# Substitutions at a nanobody interface with ribosomal protein uL24

The surface covered by this nanobody spanned several short strands and the neighbouring loops of its target, the bacterial large ribosomal subunit protein uL24. It mixed acidic and basic side chains with hydrophobic spots and exposed backbone.

Target sequence: MGMRIKKDDTVKVISGEYKGKIGKVLKTLPKEGKVIIEGVNFTKRHQRPTNQYREGGIIEREAPIYACKVMVVCPNCDKPTRVGHKKLESGEKVRVCKKCGEIIDKV

Starting nanobody: QVQLQESGGGLVQAGGSLRLSCKASGIISSFSAITWYRQAPGKERELVALILSDGSSNTVDSVKGRFTISRDNVQNTVYLEMNNLKPEDTAVYYCNALLRSSRANYWGQGTQVTVSS

Predicted structure:
């Protein structure tokens, strides 16, 4: 699955209920075409007490949204952008920003 | 070397205000994003607000209208203005900065905010 959005990308929601929200991608769900974005689409969940988090109860957690509703925010030019691809001299394929041309991925 | 220093925490009564600062060593425009998180005892760390280098920002719904994030490129500092504070805002507040060149995240040591009822 060659999703254009990866974990740890900064993304902007471009349509739907959460249009305009910006956040970091916590997880991608490629089979569903969805992503989970920090700070976006909270729903209530029951959390059981754990050794690390002893206060259980009803909490709010980010739920998936469709990836088609978001665009990657280029870390170089800070604009929402479509992504292209190129092959480095090392043979590694990386995403590039279609607005500024800079590499989006860590190299 | 990247270093972040939070300040401005303390004890405040409910309804009060605090201004947190996150000061970066080096030029703040080197960071693509600066984010405030908080962690209360016994709870997971949660997002509070973020700001991008172009000034675009948002806060989570639980603090919307009460907290404002801003940045000062001259002072290399990001601020979190916290108004109408409530006991549930009690937590250690951390800033996180994403370095543009390496995509690495840097964390401050945290500053305690305590809101008494």
């Amino acid at each position: 699955m060659g999703m254009r959005i990866k974990k740890d990308d900064t993304v902007k929601v471009i349509s739907g209920e959460y249009k305009g929200k910006i956040g970091k991608v916590l997880k991608t769900l490629p089979k569903e075409g969805k992503v989970i974005i920090e700070g976006v689409n909270f729903t209530k969940r029951h959390q059981r007490p754990t050794n690390q988090y002893r206060e259980g109860g009803i909490i709010e957690r980010e739920a998936p949204i469709y990836a088609c509703k978001v665009m990657v925010v280029c870390p170089n030019c800070d604009k929402p952008t479509r992504v292209g691809h190129k092959k480095l001299e090392s043979g590694e394929k990386v995403r590039v920003c279609k607005k500024c041309g800079e590499i989006i991925d860590k190299v | 070397q990247v270093q972040l220093q939070e300040s401005g925490g303390g004890l405040v009564q409910a309804g009060g205000s605090l201004r947190l600062s996150c000061k970066a060593s080096g030029i703040i425009s080197s960071f693509s994003a600066i984010t405030w998180y908080r962690q209360a005892p016994g709870k997971e760390r949660e997002l509070v607000a973020l700001i991008l280098s172009d000034g675009s920002s948002n806060t989570v719904d639980s603090v919307k209208g009460r907290f404002t994030i801003s940045r000062d490129n001259v002072q290399n500092t990001v601020y979190l203005e916290m108004n109408n504070l409530k006991p549930e805002d009690t937590a250690v507040y951390y800033c996180n900065a994403l370095l543009r060149s390496s995509r690495a995240n840097y964390w401050g040591q945290g500053t305690q905010v305590t809101v008494s009822s």

Residues are numbered sequentially along each chain, without an antibody numbering scheme. All structures and outcomes here came from computation, and no affinity was measured.

In the starting model, the binder's CDR1 touched target P75, CDR2 lay across target I22 and D78, and CDR3 reached target P75, N76, D78, I103, I104 and K106. The framework met target K21, E38, Q47, Y53 and R61. Each trial made substitutions in the best design so far, called the parent, and was compared with it.

## Trial 1: T59D and R103G

Combining T59D in CDR2 with R103G in CDR3 was predicted to be severely damaging. Binder T59 had only grazed target K21, but binder R103 had rested against target P75 and K106 and hydrogen-bonded to the backbone of target I103 and I104. The variant could not be placed reliably on the target. Glycine has no side chain to make those contacts, so losing the arginine was the likelier cause.

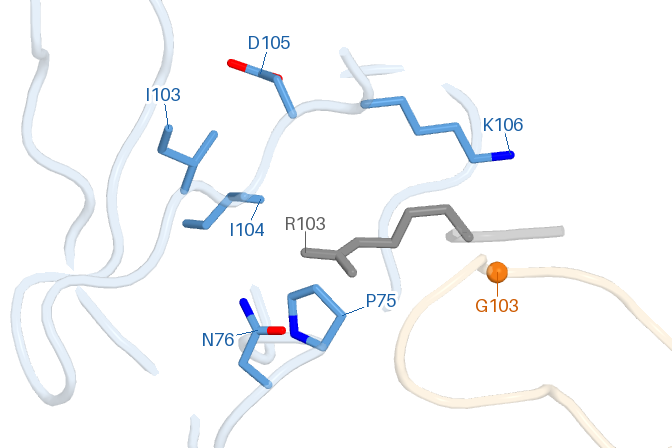
R103G near target P75, I103, I104 and K106, with the old side chain in gray, the new one in orange and target residues in blue. In every panel, a dashed line is a polar contact in that particular model; the text goes by what most predictions agree on, which may be fewer bonds.

## Trial 2: L98K and S102T

The CDR3 substitutions L98K and S102T were predicted to be advantageous. Binder L98 had made no lasting contact, whereas lysine hydrogen-bonded to the backbone of target D8. Binder T102 skimmed target K106 just as serine had. The gain probably came from a long, flexible donor reaching a backbone carbonyl, although neither change was tested alone. This design became the parent.

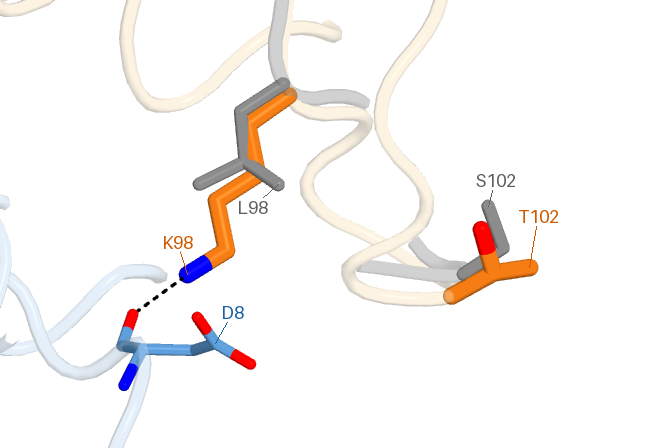
L98K and S102T, shown with target D8.

## Trial 3: D54L and T102I

D54L in CDR2 and T102I in CDR3 together were predicted to be very damaging. Leucine lay against target D78, which the aspartate only brushed in this parent, but isoleucine lost the faint contact with target K106. Next door, binder R103 let go of target P75 and the backbone of target I103 and I104. The added hydrophobic contact apparently could not compensate.

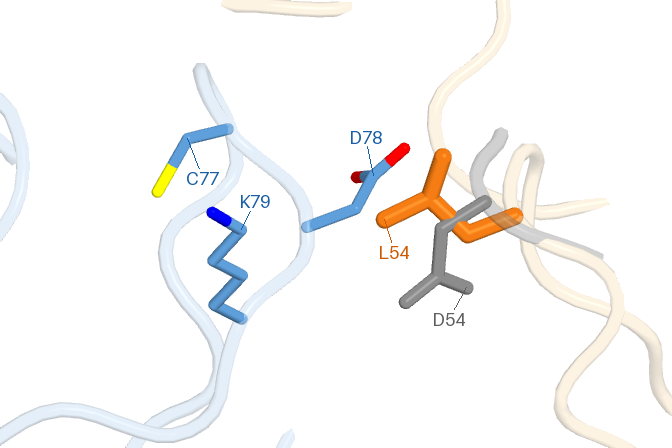
D54L beside target C77, D78 and K79.

## Trial 4: L50F and S56G

For L50F with S56G, both in CDR2, the prediction was severely damaging. Binder L50 had nestled against target I22, with binder S56 at the fringe of the same residue. No dependable complex emerged. An aromatic ring may have fitted poorly where the aliphatic side chains met, or glycine may have loosened the loop.

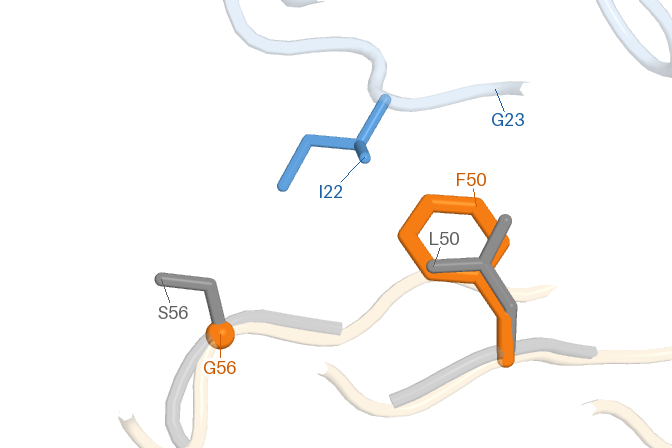
L50F and S56G near target I22 and G23, with the variant laid onto the earlier design's pose.

## Trial 5: S53F and R100Y

S53F in CDR2, paired with R100Y in CDR3, was predicted to be highly damaging. Binder S53 had hydrogen-bonded to target D78. Binder R100 had formed a salt bridge with that aspartate and hydrogen bonds to the backbone of target P75 and N76. The variant's position was uncertain, plausibly because bulky, uncharged rings suited this polar site poorly.

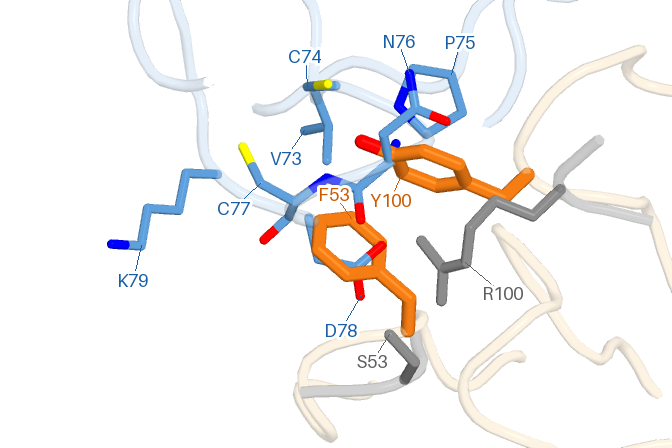
R100Y and S53F near target P75, N76 and D78, with the variant superimposed on the earlier design's pose.

## Trial 6: S32T and S56F

S32T in CDR1 and S56F in CDR2 were predicted to be strongly damaging. Both serines had made only glancing contacts. Threonine now pressed against target P75 and phenylalanine against target I22, while the backbone of binder T59 gained a hydrogen bond to target K21. These contacts did not explain the decline: more touching did not mean a better design.

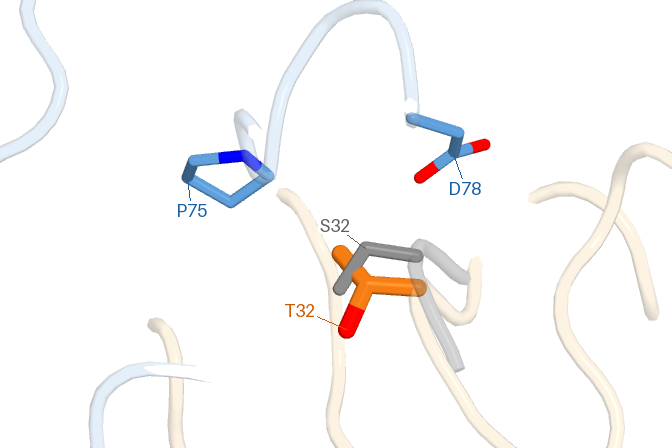
S32T beside target P75 and D78.

## Trial 7: N58E and R100K

Making N58E in CDR2 along with R100K in CDR3 was predicted to be severely damaging. Binder N58 had hydrogen-bonded to the backbone of target I22, and glutamate lacks its amide donor. Lysine kept the charge of binder R100 but not the broad guanidinium group that could engage target P75, N76 and D78 together. No reliable binding arrangement was found, and either change may have contributed.

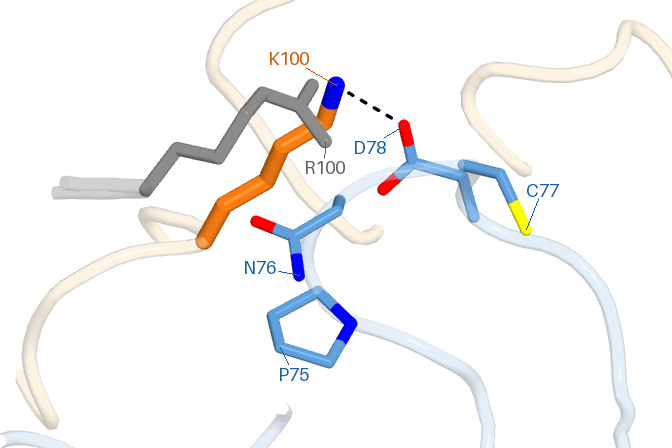
R100K near target P75, N76, C77 and D78.

## Trial 8: S53H and D54H

The adjacent CDR2 substitutions S53H and D54H were predicted to be damaging. Both histidines leaned on target D78 and hydrogen-bonded to it through their backbones, replacing the serine's hydrogen bond and the aspartate's light touch. The contacts alone did not account for the result, though neighbouring rings may have crowded the loop.

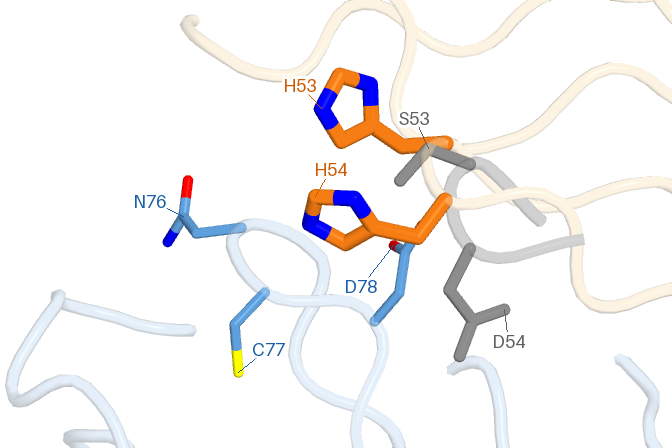
D54H and S53H beside target N76, C77 and D78.

## Trial 9: S53G and D54N

At the same positions, S53G and D54N were predicted to be strongly advantageous. Glycine gave up the serine's hydrogen bond to target D78. Asparagine, however, settled against D78, bonding to it through its own backbone and also to the aspartate's backbone. Binder N58 gained close contact with target I22.

Removing a negative charge beside D78 could not be the whole explanation, since the leucine and histidine variants had done that too. More likely, a compact amide fitted the site, perhaps helped by glycine's flexibility. This design became the parent.

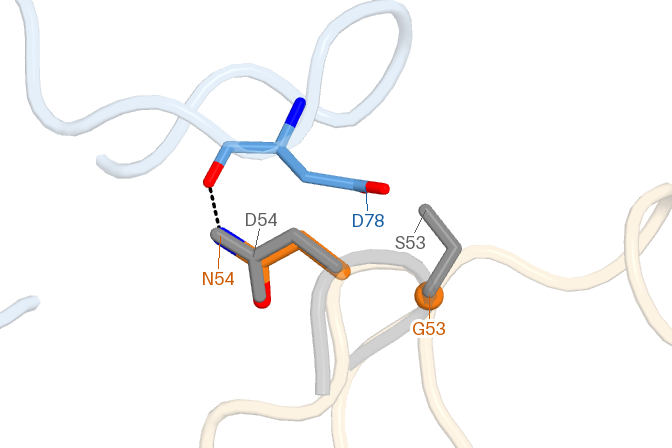
D54N and S53G next to target D78.

## Trial 10: S56E and A104E

S56E in CDR2 and A104E in CDR3 were predicted to be tolerated, with no clear change overall. Binder S56 had grazed target I22, and binder A104 had no stable partner. The glutamates formed salt bridges with target K12 and K106, respectively. Such pairs may gain little when water already solvates the charges well. The parent was kept.

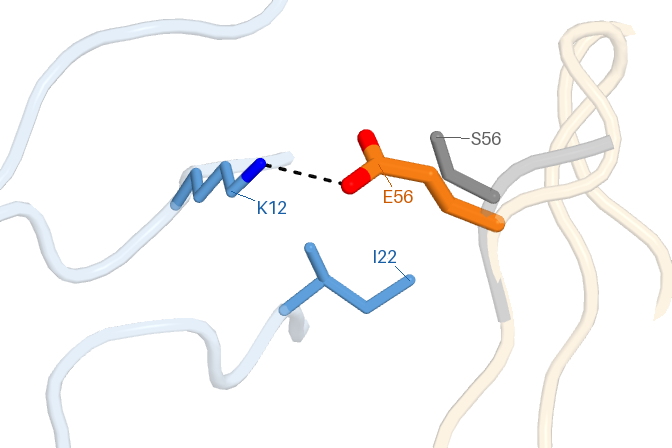
S56E with target K12 and I22.

## Trial 11: L50K and N58I

The prediction for L50K with N58I, both in CDR2, was severely damaging. Binder L50 and N58 had both lain against target I22, with the asparagine also bonding to its backbone. The variant had no well-defined position on the target. The pair put a charge at a hydrophobic contact and removed a hydrogen-bonding side chain, and either could have hurt.

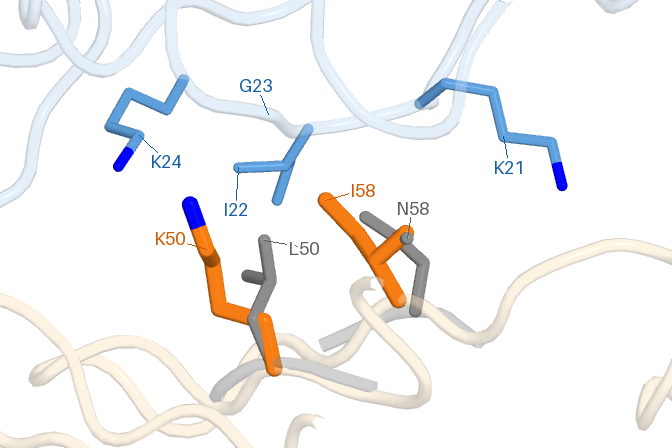
N58I and L50K near target K21, I22 and G23, with the variant overlaid on the earlier design's pose.

## Trial 12: A33V and S56V

Introducing A33V in CDR1 and S56V in CDR2 was predicted to be advantageous. Binder V33 just reached target T10, where alanine had made no lasting contact, and binder V56 touched target I22 as lightly as serine had. Such faint contacts left the gain largely unexplained, although β-branched valines might have steadied the loops. This design became the parent.

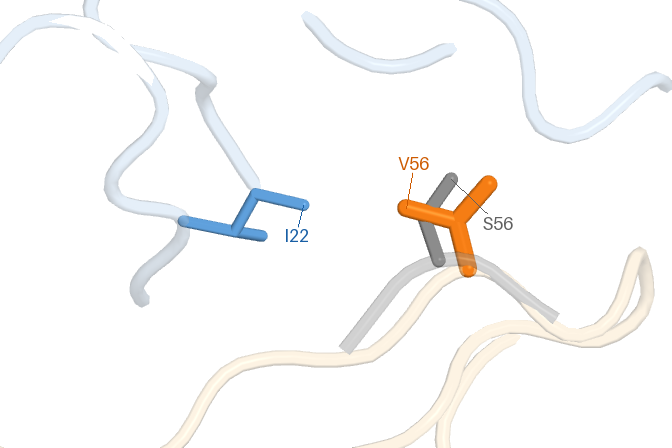
S56V beside target I22.

## Trial 13: G53S and N54S

G53S and N54S in CDR2 were predicted to be very damaging. Serine at binder position 53 only skimmed target D78, as glycine had. At position 54, the asparagine's hydrogen bonds and close fit to D78 shrank to a glancing contact. Binder R100 gained contact with target N76, evidently too little to compensate. The result supported a specific role for the amide, without isolating it.

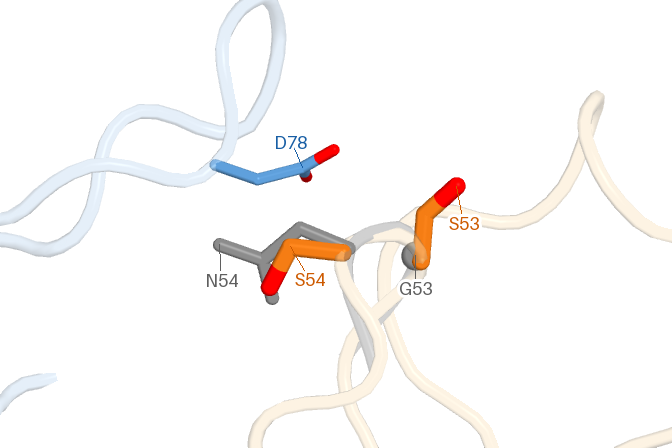
N54S and G53S next to target D78.

## Trial 14: K98Y and R100E

In CDR3, K98Y and R100E were predicted to be severely damaging. Binder K98 had bonded to the backbone of target D8, and binder R100 to target D78 and the backbone of target P75 and N76. The modelled complex became unreliable. Both positive charges were gone, and glutamate would be expected to repel D78.

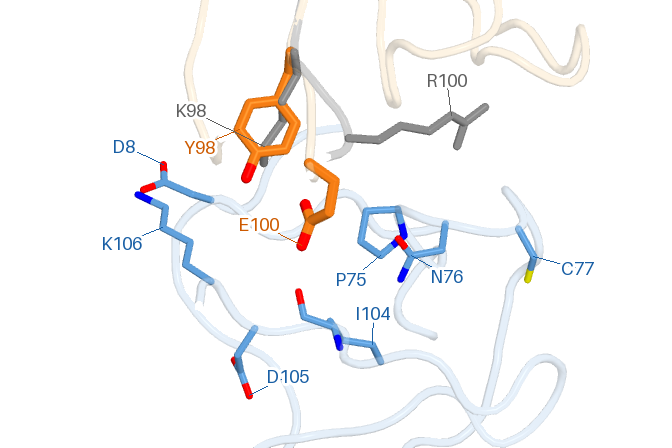
R100E and K98Y near target D8, P75 and N76, with the variant laid onto the earlier design's pose.

## Trial 15: G53V and K98R

Pairing G53V in CDR2 with K98R in CDR3 was predicted to be highly damaging. Arginine kept the lysine's bond to the backbone of target D8 and lay closer against that residue. Valine pressed on target D78, which glycine had only brushed. Although binder T59 gained a backbone bond to target K21, binder N54 lost the bond from its backbone to D78, and binder S32 left target P75. Bulk at position 53 may have displaced the loop.

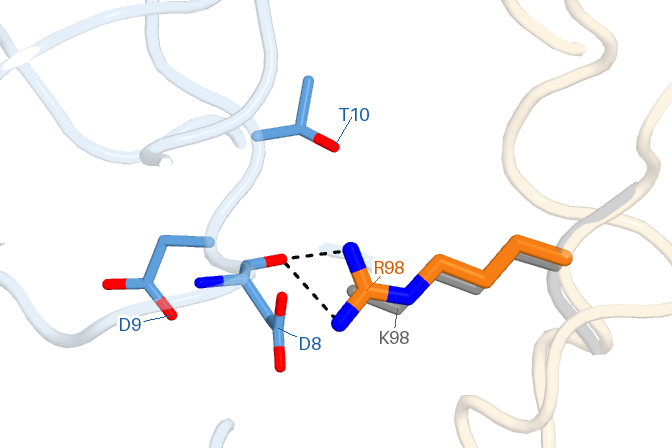
K98R beside target D8, D9 and T10.

## Trial 16: L50W and G53E

L50W and G53E in CDR2 were predicted to be severely damaging. Binder L50 had sat against target I22 and binder G53 close to target D78. The variant could not be positioned with confidence. Tryptophan may have been too large, while glutamate would have brought bulk and a like charge toward D78.

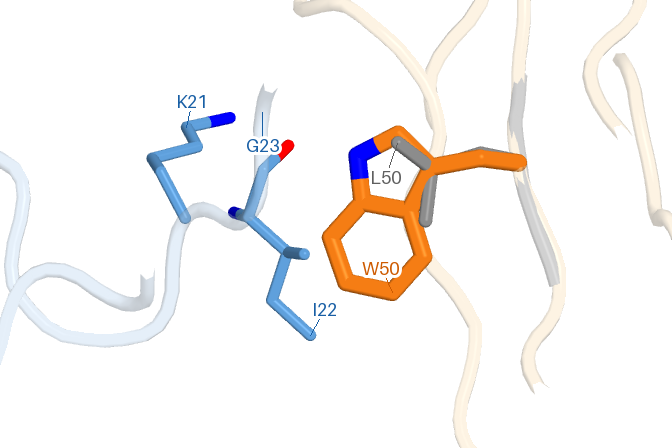
L50W near target K21, I22 and G23, with the variant superimposed on the earlier design's pose.

## Trial 17: S32Q and L52S

With S32Q in CDR1 and L52S in CDR2, the prediction was strongly damaging. Glutamine kept the serine's contact with target P75, added target T10 and bonded to the backbone of target V73. Binder L52 had lightly touched target T10, I22, V73 and D78, whereas serine reached only I22.

Binder V56, T59 and K98 gained contacts, but binder D61 lost its salt bridge with target K21, binder N54 its backbone bond to target D78, and binder R100 its bond to the backbone of target N76. This reshuffling suggested a shift in how the nanobody sat.

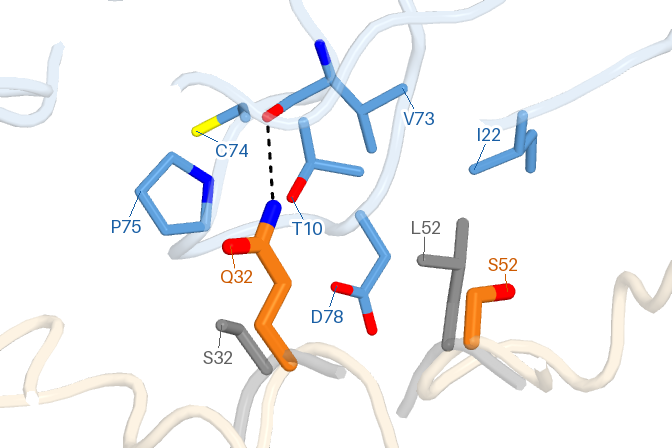
S32Q and L52S among target T10, I22, V73, P75 and D78.

## Trial 18: L50V and R100G

L50V in CDR2 together with R100G in CDR3 was predicted to be very damaging. Valine preserved the leucine's contact with target I22. Glycine only grazed target P75 and N76, losing the arginine's hydrogen bonds and its salt bridge with target D78. Binder R103 also lost its hold on target P75, I103 and K106, suggesting that R100 had helped position CDR3.

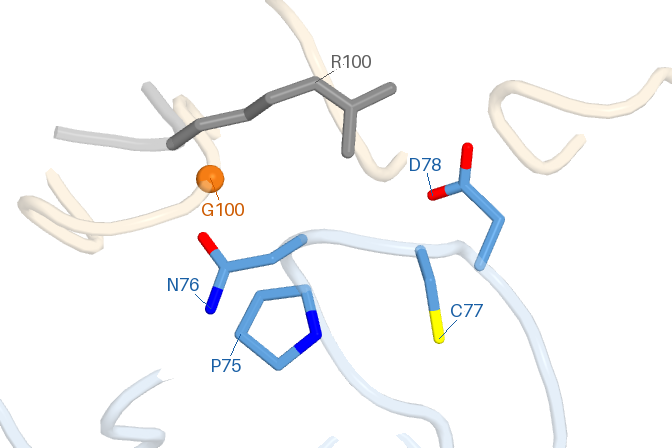
R100G near target P75, N76, C77 and D78.

## What this target wants from a binder

The best design came from trial 12 and carried A33V, S53G, D54N, S56V, L98K and S102T. It was predicted to be far better than the start, with a confidently modelled interface.

Final nanobody: QVQLQESGGGLVQAGGSLRLSCKASGIISSFSVITWYRQAPGKERELVALILGNGVSNTVDSVKGRFTISRDNVQNTVYLEMNNLKPEDTAVYYCNAKLRSTRANYWGQGTQVTVSS

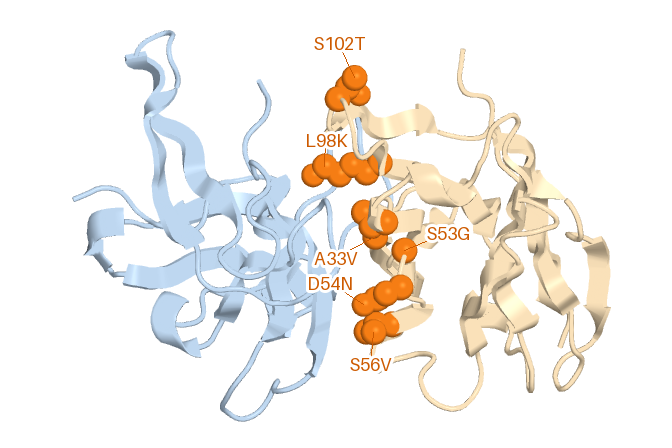
The whole final complex, with the target in pale blue, the binder in pale orange and side chains that differ from the start as orange spheres.

Because substitutions came in pairs, the preferences at single positions remained inferences. Around target P75, N76 and D78, the predictions favored a long, positive donor at binder position 100, namely arginine, and a compact amide at 54 beside glycine at 53. They also favored arginine at binder 103 for the backbone of target I103 and I104, and lysine at binder 98 for the backbone of target D8.

At target I22, the favored partners were a medium aliphatic side chain, binder L50, and the backbone-bonding amide of binder N58. Binder S32 rested on target P75, with L52 and the valines at 33 and 56 making light contacts nearby. The framework contacts were never varied: binder Y37 and L47 met target E38, binder E44 met target Y53 and R61, and binder D61 paired with target K21.

The predictions disfavored replacing either CDR3 arginine, putting an aromatic ring or a charge at binder 50, and adding bulk at binder 53. Extra salt bridges at the edge brought no clear benefit, and new contacts were a poor trade when established backbone hydrogen bonds were lost.